A minibinder against glycine cleavage system protein H

The surface we are looking at belongs to glycine cleavage system protein H from a Spirochaetales bacterium. It is built mostly from strands, with valines, a leucine and an alanine forming a nonpolar patch, accompanied by a tryptophan and several polar and charged residues. Every structure and outcome here comes from computation, with nothing measured at the bench.

Here is the target: MTEKRYTKNGEWASWDRDRVVVGLSRTAVEALGEITFLEPPPVGKHLLPGSPAFTIEAVKAAADFETPVEGTVVLVNEILRAEPELLNADPEGKAWIFAIVDADRGAWESLLDEHAYQDWTSQK

And here is the starting binder, 91 residues long: MEELIKRLREKGYLAEKVAEVRPGLYLIRIYEDEDAELPVYQVVDLKKGELIGARQDEDGNPHFVDIPVPEDTSLEEQVELVLKAFKELMQ

The predicted pose of the binder on its target:
Amino acid sequence: MTEKRYTKNGEWASWDRDRVVVGLSRTAVEALGEITFLEPPPVGKHLLPGSPAFTIEAVKAAADFETPVEGTVVLVNEILRAEPELLNADPEGKAWIFAIVDADRGAWESLLDEHAYQDWTSQK
Amino acid sequence: MEELIKRLREKGYLAEKVAEVRPGLYLIRIYEDEDAELPVYQVVDLKKGELIGARQDEDGNPHFVDIPVPEDTSLEEQVELVLKAFKELMQ
Repeated sequence: MTEKRYTKNGEWASWDRDRVVVGLSRTAVEALGEITFLEPPPVGKHLLPGSPAFTIEAVKAAADFETPVEGTVVLVNEILRAEPELLNADPEGKAWIFAIVDADRGAWESLLDEHAYQDWTSQK
Repeated sequence: MEELIKRLREKGYLAEKVAEVRPGLYLIRIYEDEDAELPVYQVVDLKKGELIGARQDEDGNPHFVDIPVPEDTSLEEQVELVLKAFKELMQ
């Protein structure tokens, strides 16, 4: 796991050997506040951008998030079911949310790199 | 794929097909036995000759193993490669 790329909504995707690990950026988590619940995608589900993939509930808000790229869920971070607050503590590390396979490399390359994502978020 | 799963079950594993990711590309779930808390997931692509095993490791990180599966690999050898991936993931 080396490089993360980001959607404008703050979902990150890390490409490694034909699998993609997905989570939320620190900026997205900070906007939500204290997280109390995560509804991850089920393993085996085929995810398409444009549809909800997972749901986050925070003290004052709830939001649906999407997969950054199309793929099929192969793994979910089981720690987050019991300890959703890990998303607040380490959203871009230990609090990865799910992993997918059969993803398109070009779609991932079309996402914002870290520098572009930081520029995007600083304009808001 | 049914025969692969049947052979894994004959060896005492709890195996099942979770999804067909695409035609010829299957996601399977394997528990070592009925007492195991977490499964290993494997994506088996017999057409491309690839097997990708996945699990969450003891540090909470995603862990993956890649094993080639040549087209002419026998069913018995396919079972052995699946179990090899399983054992490597459990290290």

The binder meets this surface mainly with its own strands. Its Leu27, Tyr41 and Val43 cover target valines, its Gln56 reaches target Asn77, and its Pro62 and Phe64 lie against target Trp96 and Ala99, respectively. Salt bridges join binder Arg22 to target Asp102, and binder Asp66 to target Arg17 and Arg19.

All mutations are in the binder. Each mutant is made from, and compared with, the best design so far, which we call the reference. Its mutations are kept only if it becomes the new reference.

We begin with p.His63Asn, and predicted affinity is essentially unchanged. Neither histidine nor asparagine keeps up a contact with the target from this spot on the fifth strand, so there is probably little to gain or lose.

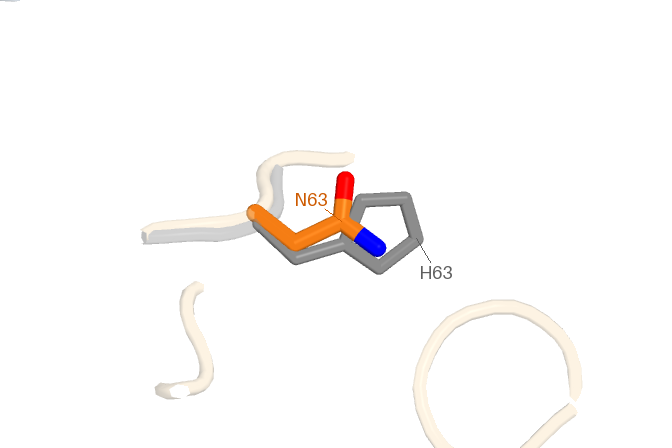
The p.His63Asn site, with the old side chain gray and the new one orange; target residues, blue in these close-ups, are too distant to appear here. Throughout, dashed lines are the polar contacts of just the one model drawn; the description keeps to bonds found in a majority of the models.

With p.Pro62Val, predicted affinity falls sharply. Proline rests against target Val21 and Trp96, and valine keeps those partners while adding Leu75, so the contacts alone do not explain the loss. Proline's ring restricts the backbone, and it may hold the fifth strand in a shape that valine cannot maintain.

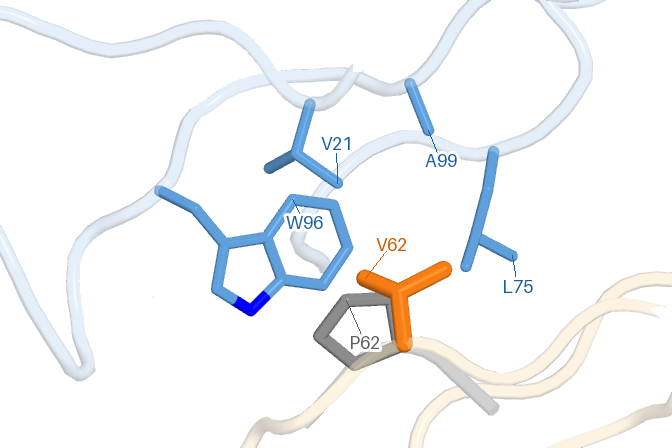
Mutation p.Pro62Val among target Val21, Leu75, Trp96 and Ala99.

Next is p.Arg29Lys/p.Ile52Val, for which predicted affinity falls. Binder position 29, on the second strand, has no lasting contact with either side chain, and position 52, on the fourth, only grazes target Arg19 before and after. These conservative changes may disturb the binder's own packing, but the contacts offer no explanation and we cannot separate the mutations.

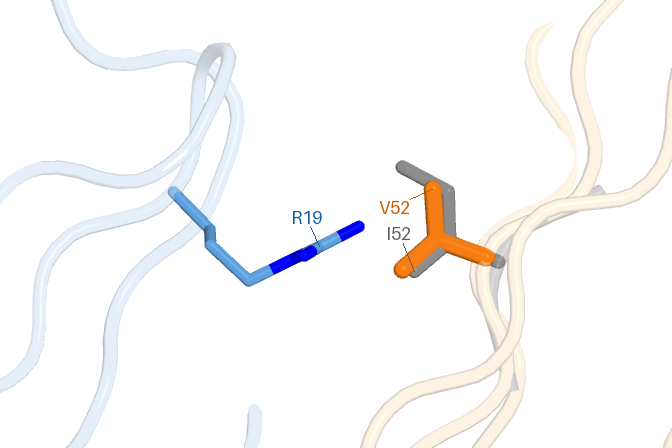
Mutation p.Ile52Val beside target Arg19.

The mutant p.Ala54Gly/p.Phe64Glu brings a large fall in predicted affinity. In the reference, binder Ala54 brushes target Val74 and Leu75, while binder Phe64 lies against target Arg19 and Ala99. The mutant cannot be placed reliably, so we have no new contacts to read. Glycine could loosen the fourth strand, and glutamate puts a charge where an aromatic ring covers the surface; either might be responsible.

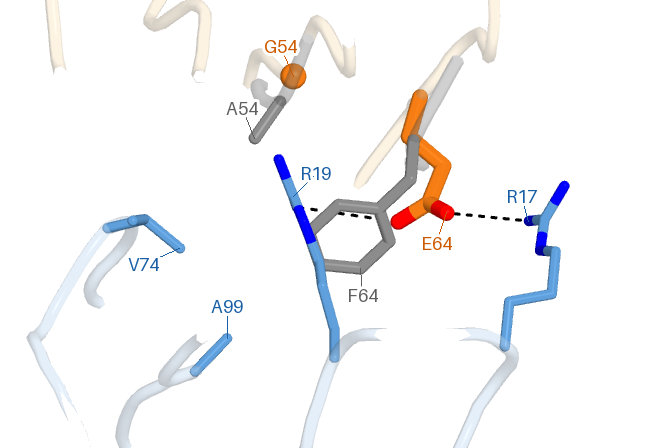
Mutations p.Ala54Gly/p.Phe64Glu with target Arg17, Arg19, Val74 and Ala99.

For p.Ala54Ser/p.Arg55Pro, predicted affinity also falls steeply. Both original residues only skim the target near Leu75, yet the mutant has no dependable binding arrangement. Proline lacks the backbone amide hydrogen used in strand pairing, so damage to the fourth strand is plausible, although serine's hydroxyl beside a nonpolar patch could contribute.

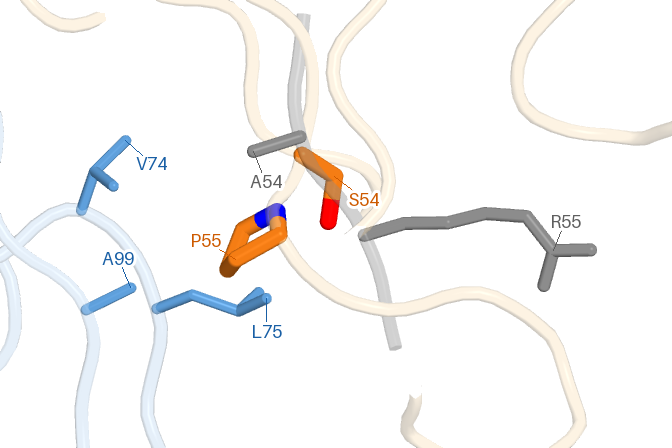
Mutant p.Ala54Ser/p.Arg55Pro laid onto the reference pose, with target Val74, Leu75 and Ala99.

Now take p.Asn61Asp, which leaves predicted affinity about level. The asparagine, on the fifth strand, makes glancing contact with target Trp96; the aspartate instead leans against target Lys94 and forms a salt bridge with it. The attraction may be offset by the cost of drawing both charges away from water.

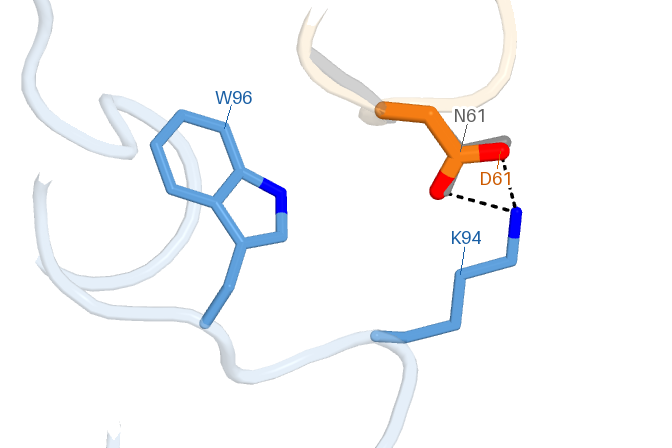
Mutation p.Asn61Asp near target Lys94 and Trp96.

With p.Arg22Pro, predicted affinity falls. The first strand loses its salt bridge to target Asp102, and proline offers no contact in return. Binder Asp45 now sits close to that same acidic residue, and binder Pro62 parts from target Val21. A likely reading is that arginine balances the local negative charge, though proline may also distort the strand.

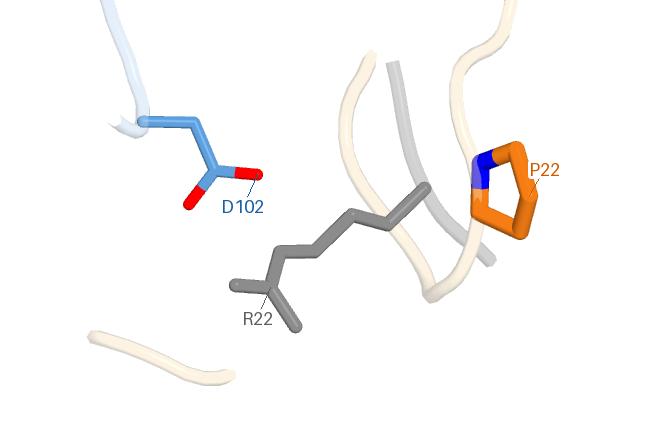
Mutation p.Arg22Pro opposite target Asp102.

The pair p.Asn61Tyr/p.Phe64Asp makes predicted affinity fall a long way. It replaces a light touch on target Trp96 and the ring that covers target Arg19 and Ala99, and the mutant's position on the target becomes uncertain. Again an acid at binder position 64 accompanies a large loss, despite the arginine nearby. That suggests a need for nonpolar bulk, but the tyrosine may share the blame.

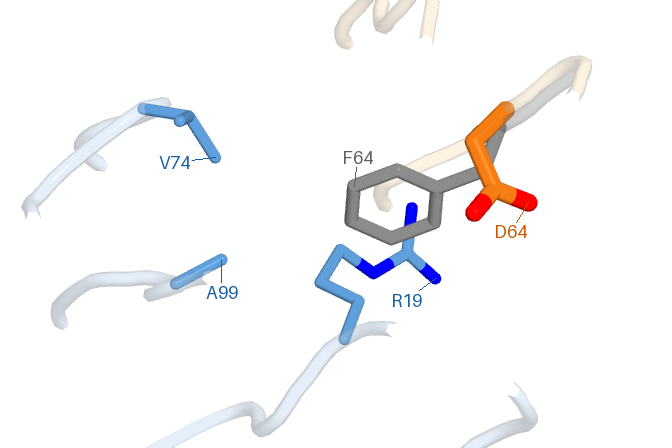
Mutation p.Phe64Asp with target Arg19, Val74 and Ala99.

In p.Leu27Gly/p.Ile52Glu, predicted affinity falls heavily. Leucine on the second strand sits firmly against target Val43, which glycine scarcely reaches. Binder Glu52 gains a salt bridge to target Arg19 and contact with target Val101, while binder Pro62 loses target Val21. Lost nonpolar packing and a more flexible strand may outweigh the new contacts, or the glutamate may itself be costly beside a valine.

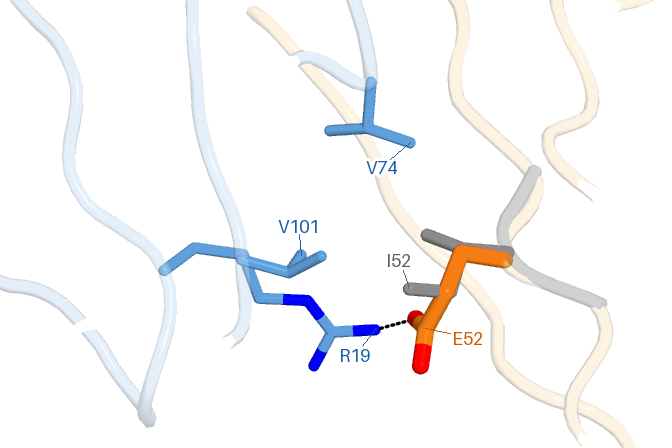
Mutation p.Ile52Glu, with the old binder laid onto the new pose, near target Arg19, Val74 and Val101.

Moving to p.Tyr41Glu, we see predicted affinity fall. Tyrosine on the third strand spans target Val43 and Leu75, whereas glutamate touches target Val43 and Val74. Binder Ala54 settles against target Leu75, and binder Pro62 separates from target Val21. The glutamate's partners cannot compensate its charge, which probably makes the broad aromatic ring a better match.

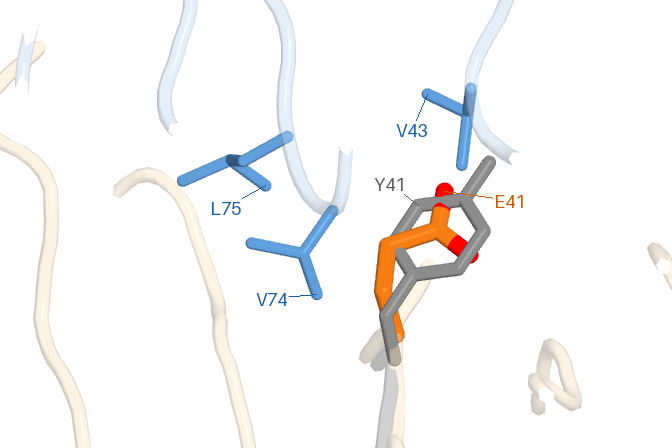
Mutation p.Tyr41Glu against target Val43, Val74 and Leu75.

The single mutation p.Gln56Asp gives a sharp fall in predicted affinity. Glutamine, on the fourth strand, hydrogen-bonds to target Asn77 and the backbone of target Glu78, while nestling against Asn77 and Trp96. With aspartate, no trustworthy complex emerges. Its side chain is shorter, cannot donate a hydrogen bond and would bring negative charge near Glu78, so this site seems to depend on glutamine's reach and neutral amide.

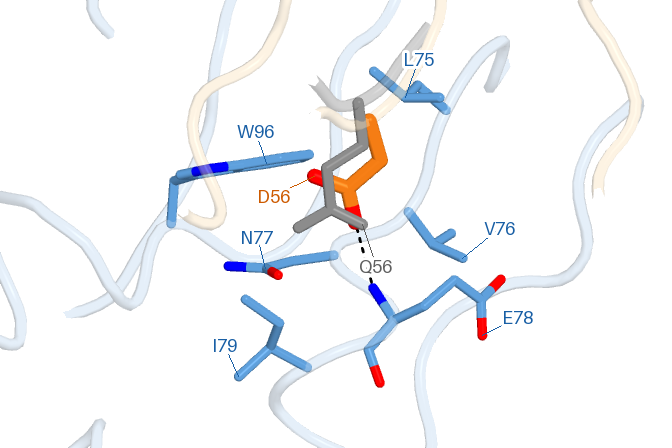
Mutation p.Gln56Asp amid target residues including Asn77, Glu78 and Trp96.

With p.Asp59Asn/p.Phe64Leu, predicted affinity falls. The binder's loop loses its backbone hydrogen bond from position 59 to target Lys94, and leucine keeps target Arg19 but gives up Ala99. Binder Asp66 also loses its salt bridge to target Arg17. Elsewhere, binder Ile52 meets target Val101 and binder Asp45 approaches target Asp102. The loop and fifth strand appear less well seated, though we cannot assign that to one mutation.

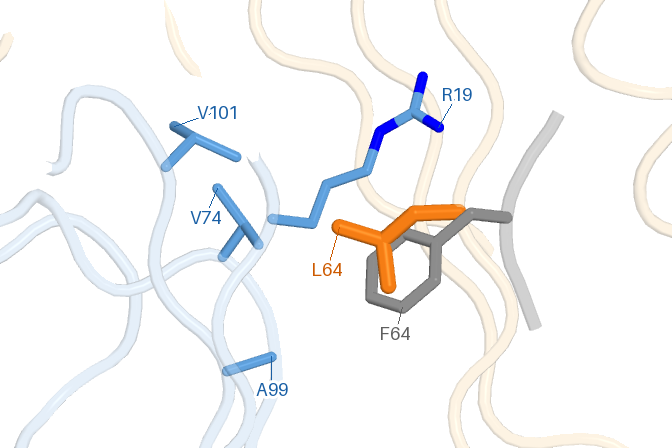
Mutation p.Phe64Leu with target Arg19, Val74, Ala99 and Val101.

For p.Gly60Ile, the fall in predicted affinity is large. The backbone hydrogen bond to target Trp96 survives, and isoleucine adds contacts with target Ile79 and Lys94. Meanwhile, binder Pro62 leaves target Val21 and binder Asp45 nears target Asp102. Here, where a loop enters the fifth strand, glycine may allow a bend or a close approach that a branched side chain resists.

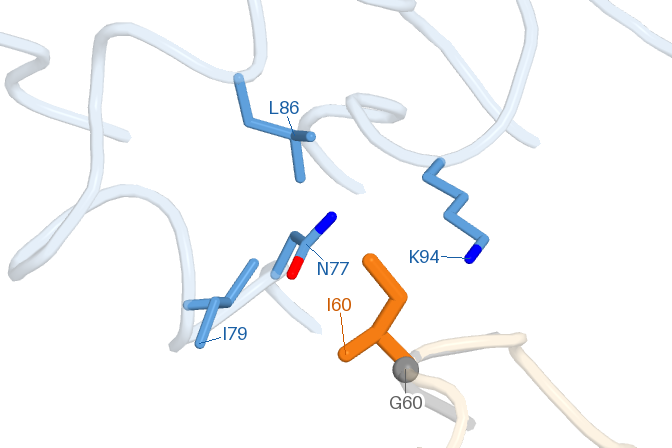
Mutation p.Gly60Ile among target Asn77, Ile79, Leu86 and Lys94.

With p.Gln42Val/p.Val44Leu, predicted affinity rises, and this mutant becomes the reference. Neither third-strand position holds a contact with the target before or after, so direct contacts do not account for the gain. Valine favors strands, and the pair may improve packing inside the binder, supporting its neighboring Tyr41 and Val43. Both mutations carry forward, with their separate contributions unknown.

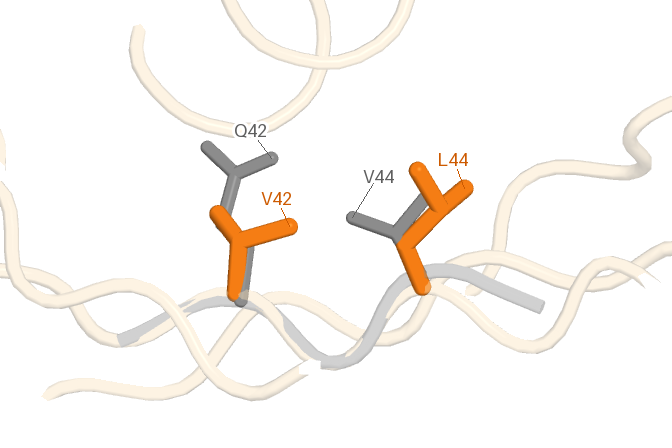
Mutations p.Gln42Val/p.Val44Leu, with no target residue near enough to be drawn.

Next is p.Leu25Phe, for which predicted affinity rises. Both side chains lie against target Asp102 from the second strand. Binder Ala19 gains contact with target Gly44, while binder Val43 loses target Val101. The larger side chain may fill this edge of the interface better and subtly shift how the strands sit. Phe25 joins Val42 and Leu44 in the new reference.

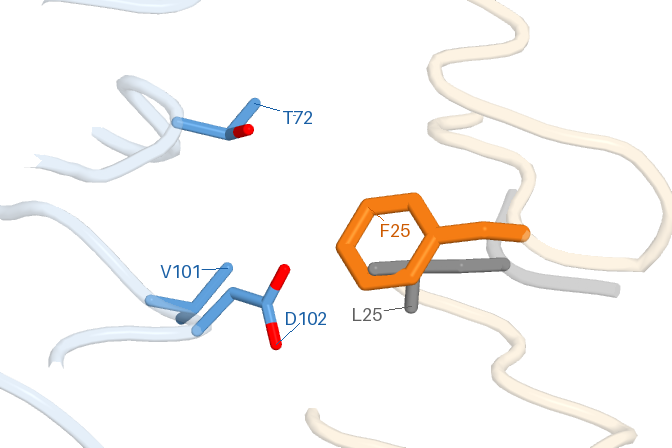
Mutation p.Leu25Phe beside target Thr72, Val101 and Asp102.

For p.Phe25Arg/p.Leu27Phe, predicted affinity holds roughly steady. Arginine replaces the ring's contact with target Asp102 by a salt bridge, and binder position 27 trades target Val43 for Gly44, Thr72 and Val74. Binder Ala54 meets target Leu75, but binder Glu50 comes near the similarly charged target Asp102. Gains and losses may cancel, and the reference stays as it is.

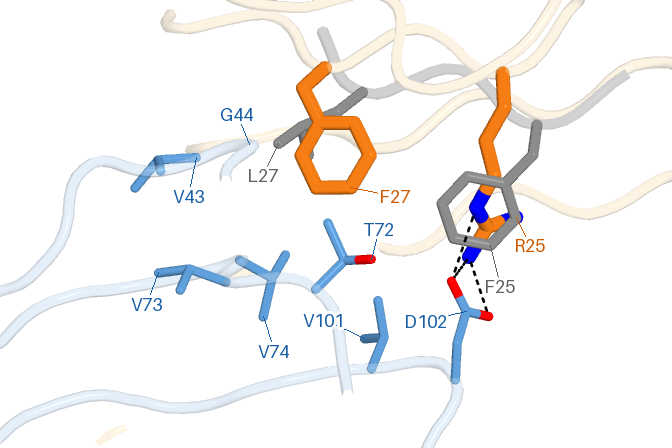
Mutations p.Phe25Arg/p.Leu27Phe with target residues including Val43, Gly44, Thr72, Val74 and Asp102.

The best design overall is therefore p.Leu25Phe/p.Gln42Val/p.Val44Leu, with higher predicted affinity than the start and a confidently modelled interface. Its sequence is: MEELIKRLREKGYLAEKVAEVRPGFYLIRIYEDEDAELPVYVVLDLKKGELIGARQDEDGNPHFVDIPVPEDTSLEEQVELVLKAFKELMQ

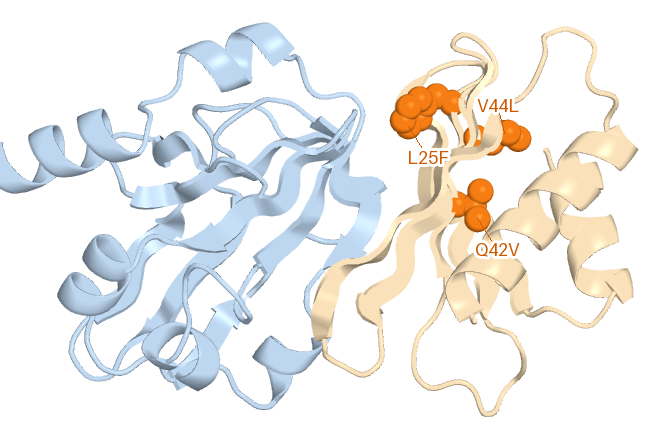
The final complex, with the target pale blue, the binder pale orange and side chains that differ from the start as orange spheres.

In this design, too, binder Asp45 is near target Asp102 and binder Pro62 lacks contact with target Val21, so neither feature alone is likely to explain the earlier losses. Binder Arg22 and Lys48 both form salt bridges with Asp102, which may ease the repulsion.

So what does this target want? The predictions favor a binder with Gln56 hydrogen-bonding to target Asn77 and Glu78, and with Gly60 and Pro62 fitted against target Trp96; the single replacement tried at each is very costly. They favor an aromatic Tyr41 over target Val43 and Leu75, and a positive Arg22 and bulky Phe25 beside target Asp102. On the weaker evidence of paired mutations, they also favor Phe64 over target Arg19 and Ala99, a large nonpolar residue at binder position 27, and Val42 with Leu44 supporting the third strand.

The changes to avoid, by these predictions, are acids facing the nonpolar patch, new glycines or prolines within the strands, and bulk at binder position 60. Positions 61 and 63 tolerate the modest polar swaps tried, and an added salt bridge or contact does not by itself promise higher predicted affinity.